A binder for this site on PH0763, a putative transcriptional regulatory protein from Thermococci, faced a problem of mixed chemistry. It had to cover a largely helical patch of nonpolar side chains while accommodating a border of acidic residues and an arginine, all costly to pull away from water.

Target sequence: MKTFLTEQQIKVLVLRAKGLKQSEIAKILKTTRANVSILEKRALEKIEKAKNTLLLWEQINSKVNVNVKAGEDIFSVPEKLFKKADEAGVKVPYSTAEIIAFLVEHAPIENRLAKRDFVIFLDSKNRLRISDCLINLDEIEKK

Starting minibinder, 74 residues: QRRRREERRELEQLYDEFERKYERKWRRRKGRGEEESGESFLDQLDDEEYQQFLRDFYIVLQKEIERQRRRQQQ

Here is the predicted structure of the unmutated complex.
Amino acid sequence: MKTFLTEQQIKVLVLRAKGLKQSEIAKILKTTRANVSILEKRALEKIEKAKNTLLLWEQINSKVNVNVKAGEDIFSVPEKLFKKADEAGVKVPYSTAEIIAFLVEHAPIENRLAKRDFVIFLDSKNRLRISDCLINLDEIEKK
Amino acid sequence: QRRRREERRELEQLYDEFERKYERKWRRRKGRGEEESGESFLDQLDDEEYQQFLRDFYIVLQKEIERQRRRQQQ
């Protein structure tokens, strides 16, 4: 199985998961603790990028997504989500209260208002997700 | 669609009631009586107080969700 982690990065992550300290890993891999620290940092950065890539892929393939602009009232968001779902023929497995609770917990909000632009969508397993990537076909085609 | 609009209004009322109750408790704790400033109550909260306000509202929402689920099971 191929990933974009190097073999050295994988070895560091495996040994960290087993509970070894970076100094212990350095002895096993015959390198310095400083090098182990760099390998771990770069490995974790690749993992975070992979998570973001998969989230973006779910967002691109989502049939139900809503762009929420900064300053928008989060109590208006469930209606927009339900409207998109109705248009797509998708059943939303959440009540209005559940969607608002999700927004309170996960979305950037201030005083009931969106603090920044974000997207709320249903992923392939019908779970609610938040993304800060605003996908706009008009912007892509105009370039 | 009509039920969803009514639910939104009910949740907005729940939020407004929560905010007013929270403001009264906050002002009593601070030793302030009723204040007639032009500034919103929420604008007066520091960052930690505001995060606590949100966490407490989240708890109120979870209780409302549980109540709605019980009514749908009858």
């Amino acid at each position: 199985m191929k990933t974009f982690l190097t073999e050295q990065q994988i070895k560091v992550l495996v040994l960290r998961a087993k509970g070894l300290k970076q100094s212990e890993i350095a002895k096993i891999l015959k390198t310095t603790r400083a090098n182990v620290s760099i390998l771990e940092k770069r490995a974790l950065e690749k993992i975070e990028k992979a998570k973001n890539t998969l989230l973006l892929w779910e967002q691109i393939n989502s049939k139900v997504n809503v762009n929420v602009k900064a300053g928008e009232d989060i109590f208006s968001v469930p209606e927009k989500l339900f409207k998109k779902a109705d248009e797509a023929g998708v059943k939303v497995p959440y009540s209005t209260a559940e969607i608002i609770a999700f927004l309170v917990e996960h979305a950037p909000i201030e005083n009931r208002l969106a603090k920044r632009d974000f997207v709320i969508f249903l992923d392939s397993k019908n779970r609610l997700r938040i993304s800060d990537c605003l996908i706009n076909l008009d912007e892509i085609e105009k370039k | 669609q009509r039920r969803r609009r009514e639910e939104r209004r009910e949740l907005e009322q729940l939020y407004d009631e929560f905010e007013r109750k929270y403001e009264r408790k906050w002002r009593r704790r601070k030793g302030r009586g009723e204040e007639e400033s032009g500034e919103s109550f929420l604008d007066q909260l520091d960052d930690e107080e505001y995060q606590q306000f949100l966490r407490d509202f989240y708890i109120v929402l979870q209780k409302e969700i549980e109540r709605q689920r019980r009514r749908q099971q009858q």

All structures and binding outcomes described here were computed predictions, and none was measured.

In the starting model, the binder's first helix laid Leu11 against the target's Phe75, Thr96, Ala97 and Ile100, with binder residues Arg8, Glu12 and Tyr15 also gathered around Phe75. The second helix ran Phe57, Tyr58, Leu61 and Ile65 along the target's stretch from Ala97 to Glu105, and the connecting loop touched the target's Asn111. Each variant was made from, and compared with, the best design at that point, called the parent.

Against the starting design, phenylalanine in place of Glu12 likely lost on binding, by a wide margin. The glutamate had rested against the target's Phe75 and formed a salt bridge with its Arg112, despite lying near the acidic Asp73. The variant could not be placed reliably on the target, so the lost charge and the added bulk both remained possible causes.

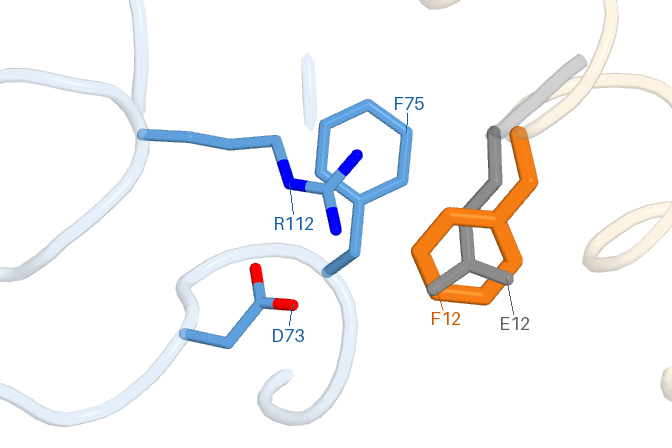
Phenylalanine (orange) in place of Glu12 (gray), with target residues Asp73, Phe75 and Arg112 in blue. Throughout, dashed lines are the polar contacts of just the one model drawn; a bond that most other predictions lack is treated as absent in the text.

The variant with valine in place of Leu11, set against the parent, was a weaker predicted binder. Valine kept contact with the target's Phe75, Ala97 and Ile100 but no longer reached Thr96. Being one carbon shorter, it probably filled this patch less completely, and its branching near the backbone is also less suited to a helix.

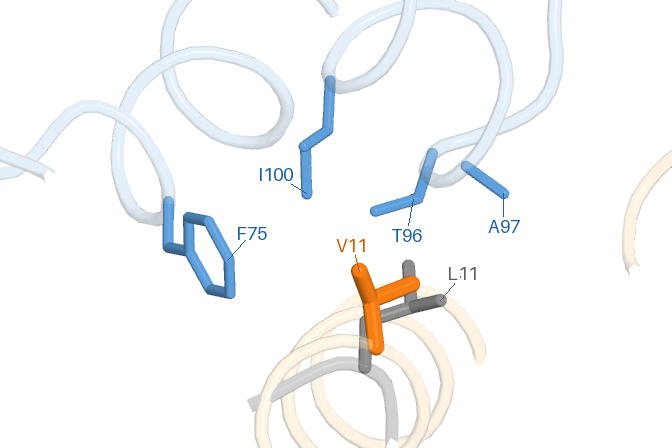
Valine in place of Leu11, with target residues Phe75, Thr96, Ala97 and Ile100.

Phenylalanine in place of Tyr15 was tried together with lysine in place of Tyr58, and modelled binding dropped. Phe15 preserved the contacts with the target's Phe75 and Arg112. Lys58 formed a salt bridge with the target's Glu105 but gave up the tyrosine's packing against Ala101 and Val104. That lost nonpolar contact was a plausible cause, although neither substitution was tested alone.

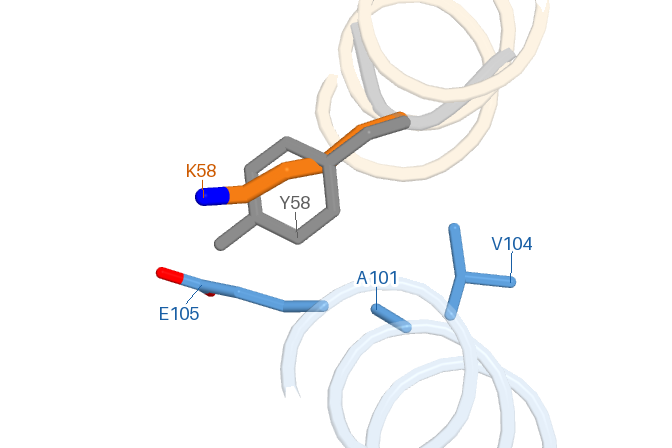
Lysine in place of Tyr58, with target residues Ala101, Val104 and Glu105.

With leucine in place of Arg5, predicted binding held steady. This arginine, early in the first helix, had only grazed the target's Glu79, and leucine found no lasting partner. The position appeared to contribute little, and the substitution was not kept.

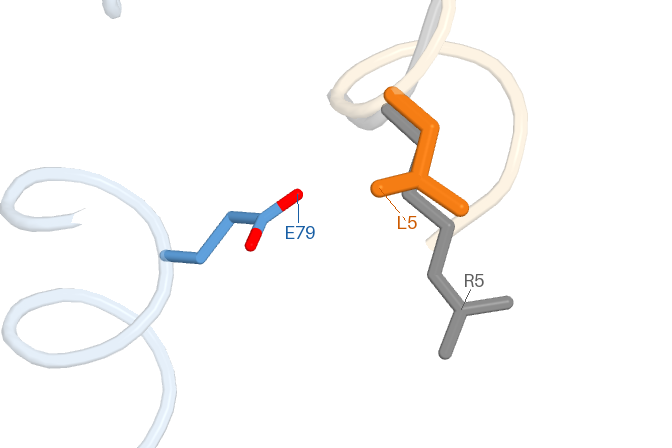
Leucine in place of Arg5, with target residue Glu79.

The sequence containing tryptophan in place of Arg4 was predicted to bind about as tightly as the parent. Tryptophan gave up a salt bridge with the target's Asp86, stayed against Phe82 and added contact with Glu79 and Lys83. The binder's Arg8 meanwhile switched its salt bridge from Glu79 to Asp73 on the target. New packing may have offset the lost charge pair, and the parent was retained.

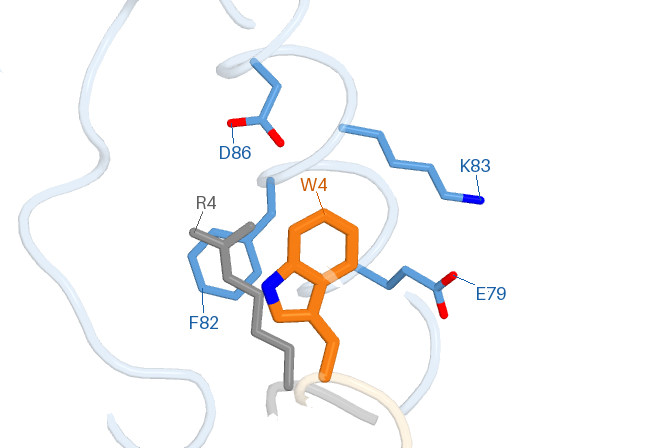
Tryptophan in place of Arg4, with target residues Glu79, Phe82, Lys83 and Asp86.

Against the parent, valine in place of Arg8 combined with arginine in place of Tyr15 likely lost heavily on binding. Arg8 had hydrogen-bonded to the backbone of the target's Phe75, lain against Phe75 and Ser76, and paired with Glu79. Tyr15 had covered the target's Phe75 and Arg112. No dependable complex emerged. Valine could not supply those polar bonds, and Arg15 may have been repelled by Arg112, but the effects could not be separated.

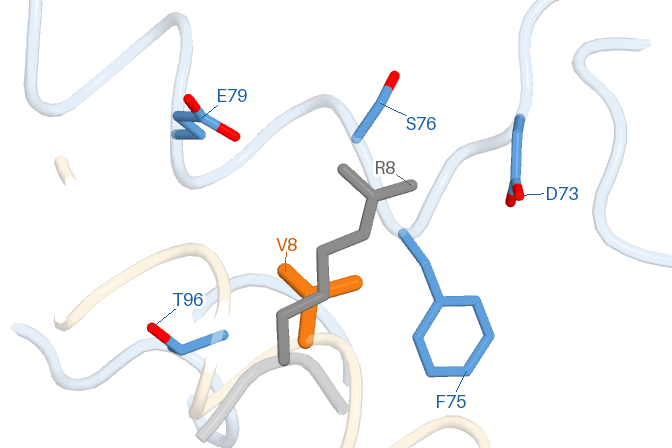
Valine in place of Arg8, overlaid on the parent's pose, with target residues Asp73, Phe75, Ser76 and Glu79.

The variant with glutamine in place of Glu7 and methionine in place of Arg8 was a far weaker predicted binder than the parent. Glu7 had hydrogen-bonded to the target's Thr96 and to the backbone of Ala97. The pair of substitutions removed neighbouring charges from the first helix, and with no trustworthy bound structure, this variant alone could not show which mattered.

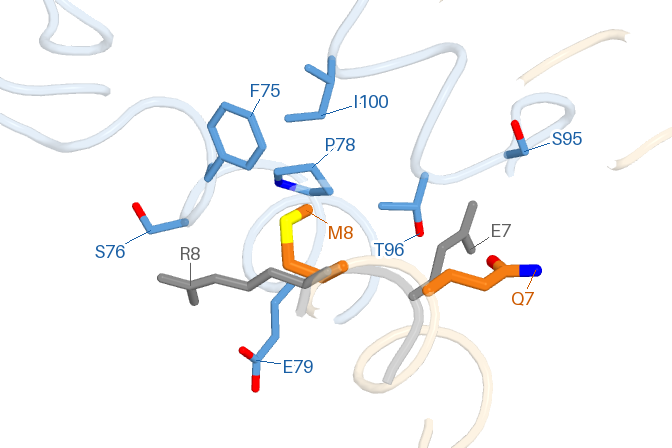
Glutamine in place of Glu7 and methionine in place of Arg8, with target residues Phe75, Ser76, Glu79 and Thr96.

Alanine was tried in place of Leu54, and modelled binding stayed level. From the second helix, the leucine had touched Ile109 in a target loop, whereas alanine only brushed the target's Val104. Losing most of the side chain at no clear cost suggested that this contact was dispensable. The parent kept its leucine.

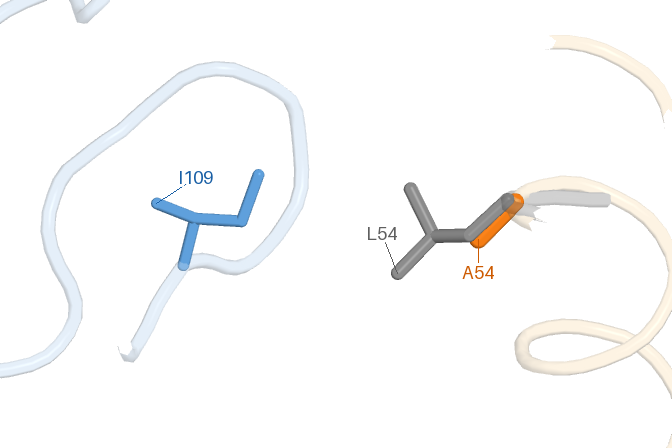
Alanine in place of Leu54, with target residue Ile109.

With asparagine in place of Arg69, computed binding was essentially unchanged. The salt bridge from the end of the second helix to the target's Glu98 disappeared, and nothing replaced it. Charge pairs at an interface's edge often add little because water competes for both partners, which may have applied here. Arg69 stayed.

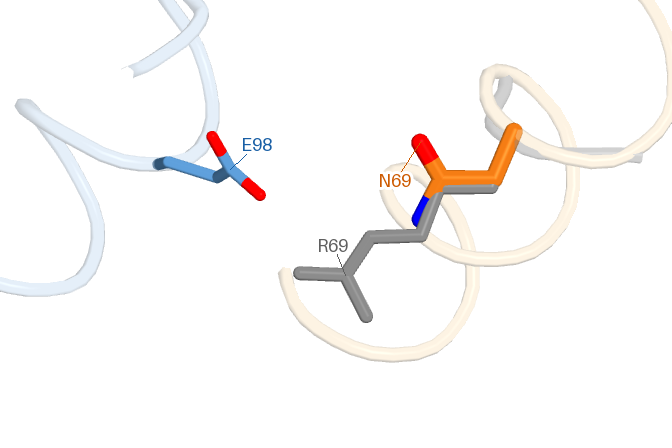
Asparagine in place of Arg69, with target residue Glu98.

The sequence containing only methionine in place of Arg8 was predicted to bind far more loosely, and the model found no convincing placement for it. This substitution was therefore damaging even with the binder's Glu7 intact. Methionine offers a long, flexible chain without arginine's charged, hydrogen-donating tip, so that tip was probably what this acidic part of the target required.

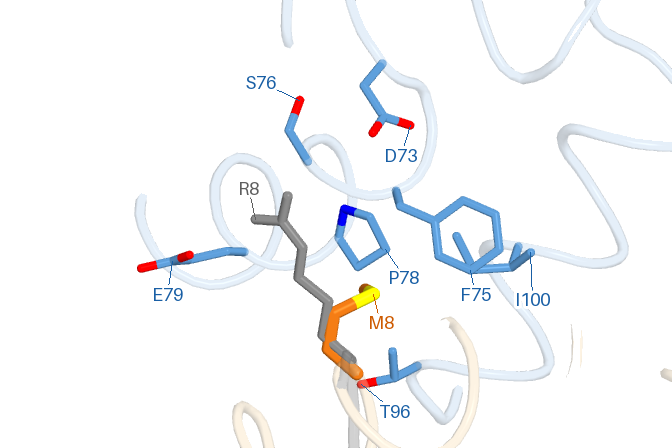
Methionine in place of Arg8, with target residues Asp73, Phe75, Ser76 and Glu79.

Against the parent, leucine in place of Tyr58 likely won on binding. Leucine kept the packing against the target's Ala101, Val104 and Glu105 without the hydrogen bond to Glu105, while the binder's Tyr50 lost contact with the target's Glu110. Together with the lysine variant, this suggested that a compact nonpolar fit mattered more here than a polar bond. This variant became the parent.

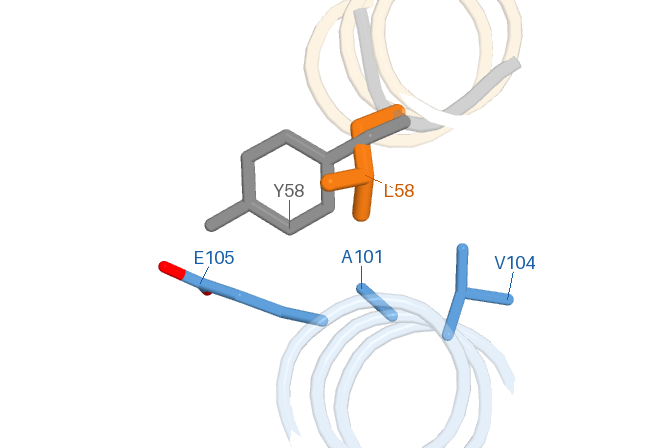
Leucine in place of Tyr58, with target residues Ala101, Val104 and Glu105.

The variant with tryptophan in place of Tyr15 and alanine in place of Ile65, set against the new parent, was a much weaker binder in the model. Trp15 retained the target's Phe75 and Arg112 and added Asn111. Ala65 scarcely reached the target's Ala97 and Glu98, where isoleucine had packed, and the binder's Glu7 and Phe57 also lost packing. The contacts pointed toward position 65, without isolating it.

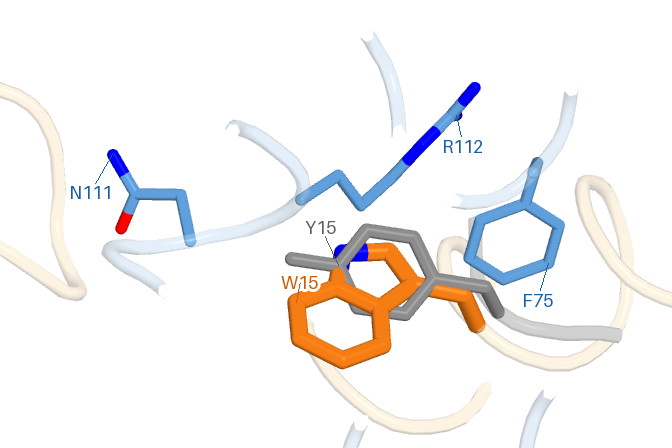
Tryptophan in place of Tyr15, with target residues Phe75, Asn111 and Arg112.

Methionine was tried in place of Leu54, and binding held steady according to the model. In this parent the leucine lay against the target's Val104, and methionine reached Ile109 as well. Added contact did no more than trimming had, again suggesting a tolerant position, and the substitution was not carried forward.

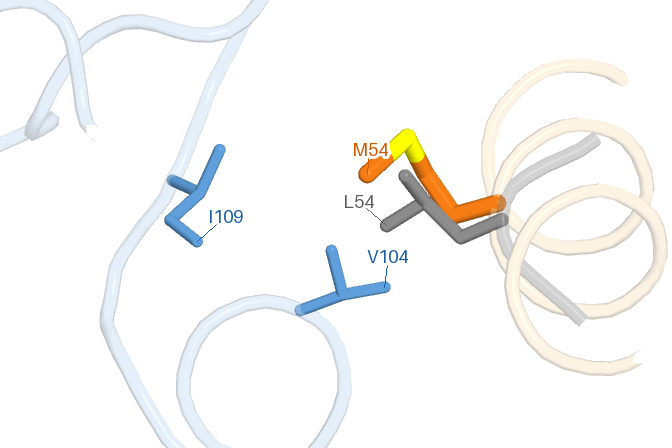
Methionine in place of Leu54, with target residues Val104 and Ile109.

With valine in place of Leu11, now alongside Leu58, predicted binding weakened. Contact with the target's Thr96 was again lost, as was the salt bridge from the binder's Asp16 to the target's Arg112. New packing by the binder's Tyr50 and Leu54 did not compensate. The same result in two backgrounds supported a need for leucine's reach.

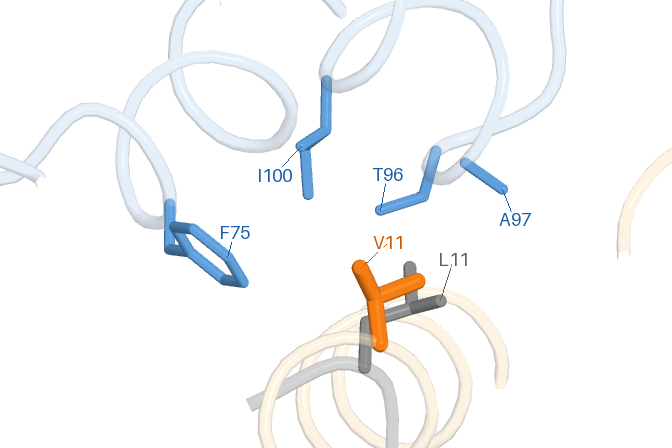
Valine in place of Leu11, with target residues Phe75, Thr96, Ala97 and Ile100.

The sequence containing glutamate in place of Ile65 was expected to bind far more loosely. Isoleucine had rested on the target's Ala97 and Glu98, and no reliable arrangement was found without it here. Glutamate presumably both removed nonpolar cover and brought a negative charge up to Glu98.

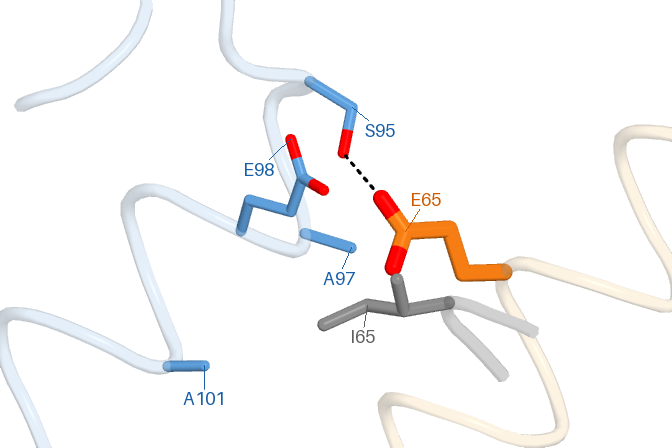
Glutamate in place of Ile65, with target residues Ser95, Ala97, Glu98 and Ala101.

Against the parent, tryptophan in place of Tyr15 together with glutamine in place of Phe57 likely won on binding. Trp15 kept the target's Phe75 and Arg112 and extended to Ile100 and Val104, while Gln57 only skimmed Val104. The binder's Leu61 gained contact with Val104, and its Glu7 let go of the target's Thr96. Removing the phenyl ring may have made room for the tryptophan, which had not reached Ile100 or Val104 when Phe57 was present. Neither substitution could be credited alone, and both passed into the new parent.

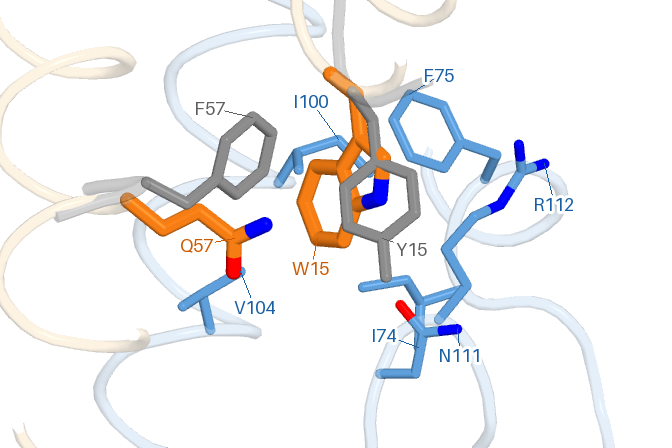
Tryptophan in place of Tyr15 and glutamine in place of Phe57, with target residues Phe75, Ile100, Val104 and Arg112.

The variant with glutamine in place of Glu12, set against that parent, was a weaker predicted binder. Glutamine still lay against the target's Phe75 and Arg112 but could not form the salt bridge. The binder's Arg8 also lost its hydrogen bond to the Phe75 backbone, and new salt bridges from Arg8 and Asp16 did not make up the difference. Since glutamine nearly matches glutamate in size, charge seemed to matter here, consistent with the phenylalanine result.

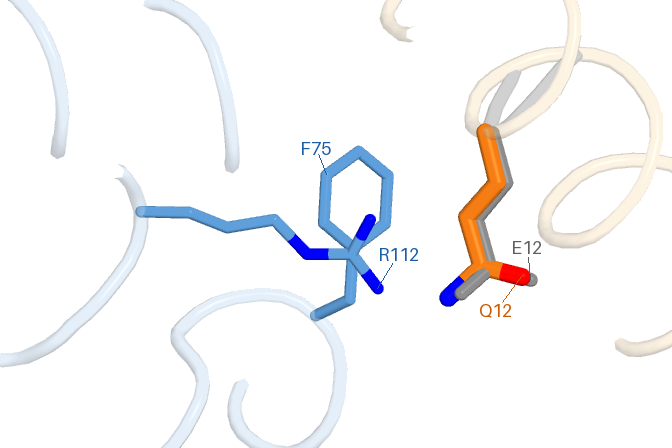
Glutamine in place of Glu12, with target residues Phe75 and Arg112.

The best design overall carried tryptophan in place of Tyr15, glutamine in place of Phe57 and leucine in place of Tyr58. It was predicted to bind far better than the starting design, and its interface was modelled with confidence.

Final sequence: QRRRREERRELEQLWDEFERKYERKWRRRKGRGEEESGESFLDQLDDEEYQQFLRDQLIVLQKEIERQRRRQQQ

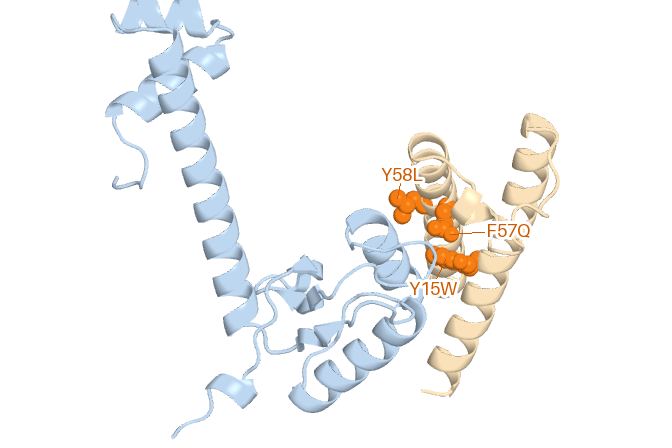
The final complex, with the target in pale blue, the binder in pale orange and the side chains that differ from the start as orange spheres.

The predictions favored nonpolar cover over the target's Phe75, Ala97, Ile100, Ala101 and Val104. On the binder, that meant leucine at positions 11 and 58, isoleucine at 65, and tryptophan at 15 when paired with glutamine at 57. Leu61 shared this surface but was never varied. Beside that core, they favored two charged binder residues: Arg8, donating a hydrogen bond to the target's Phe75 backbone, and Glu12, pairing with the target's Arg112.

Binder positions 4, 5, 54 and 69 tolerated the substitutions tried, with no predicted gain. The changes to avoid were an uncharged side chain at 8 or 12, a shorter one at 11 and an acid at 65. Arginine at 15, lysine at 58 and alanine at 65 were also suspect, although each was seen only alongside another substitution.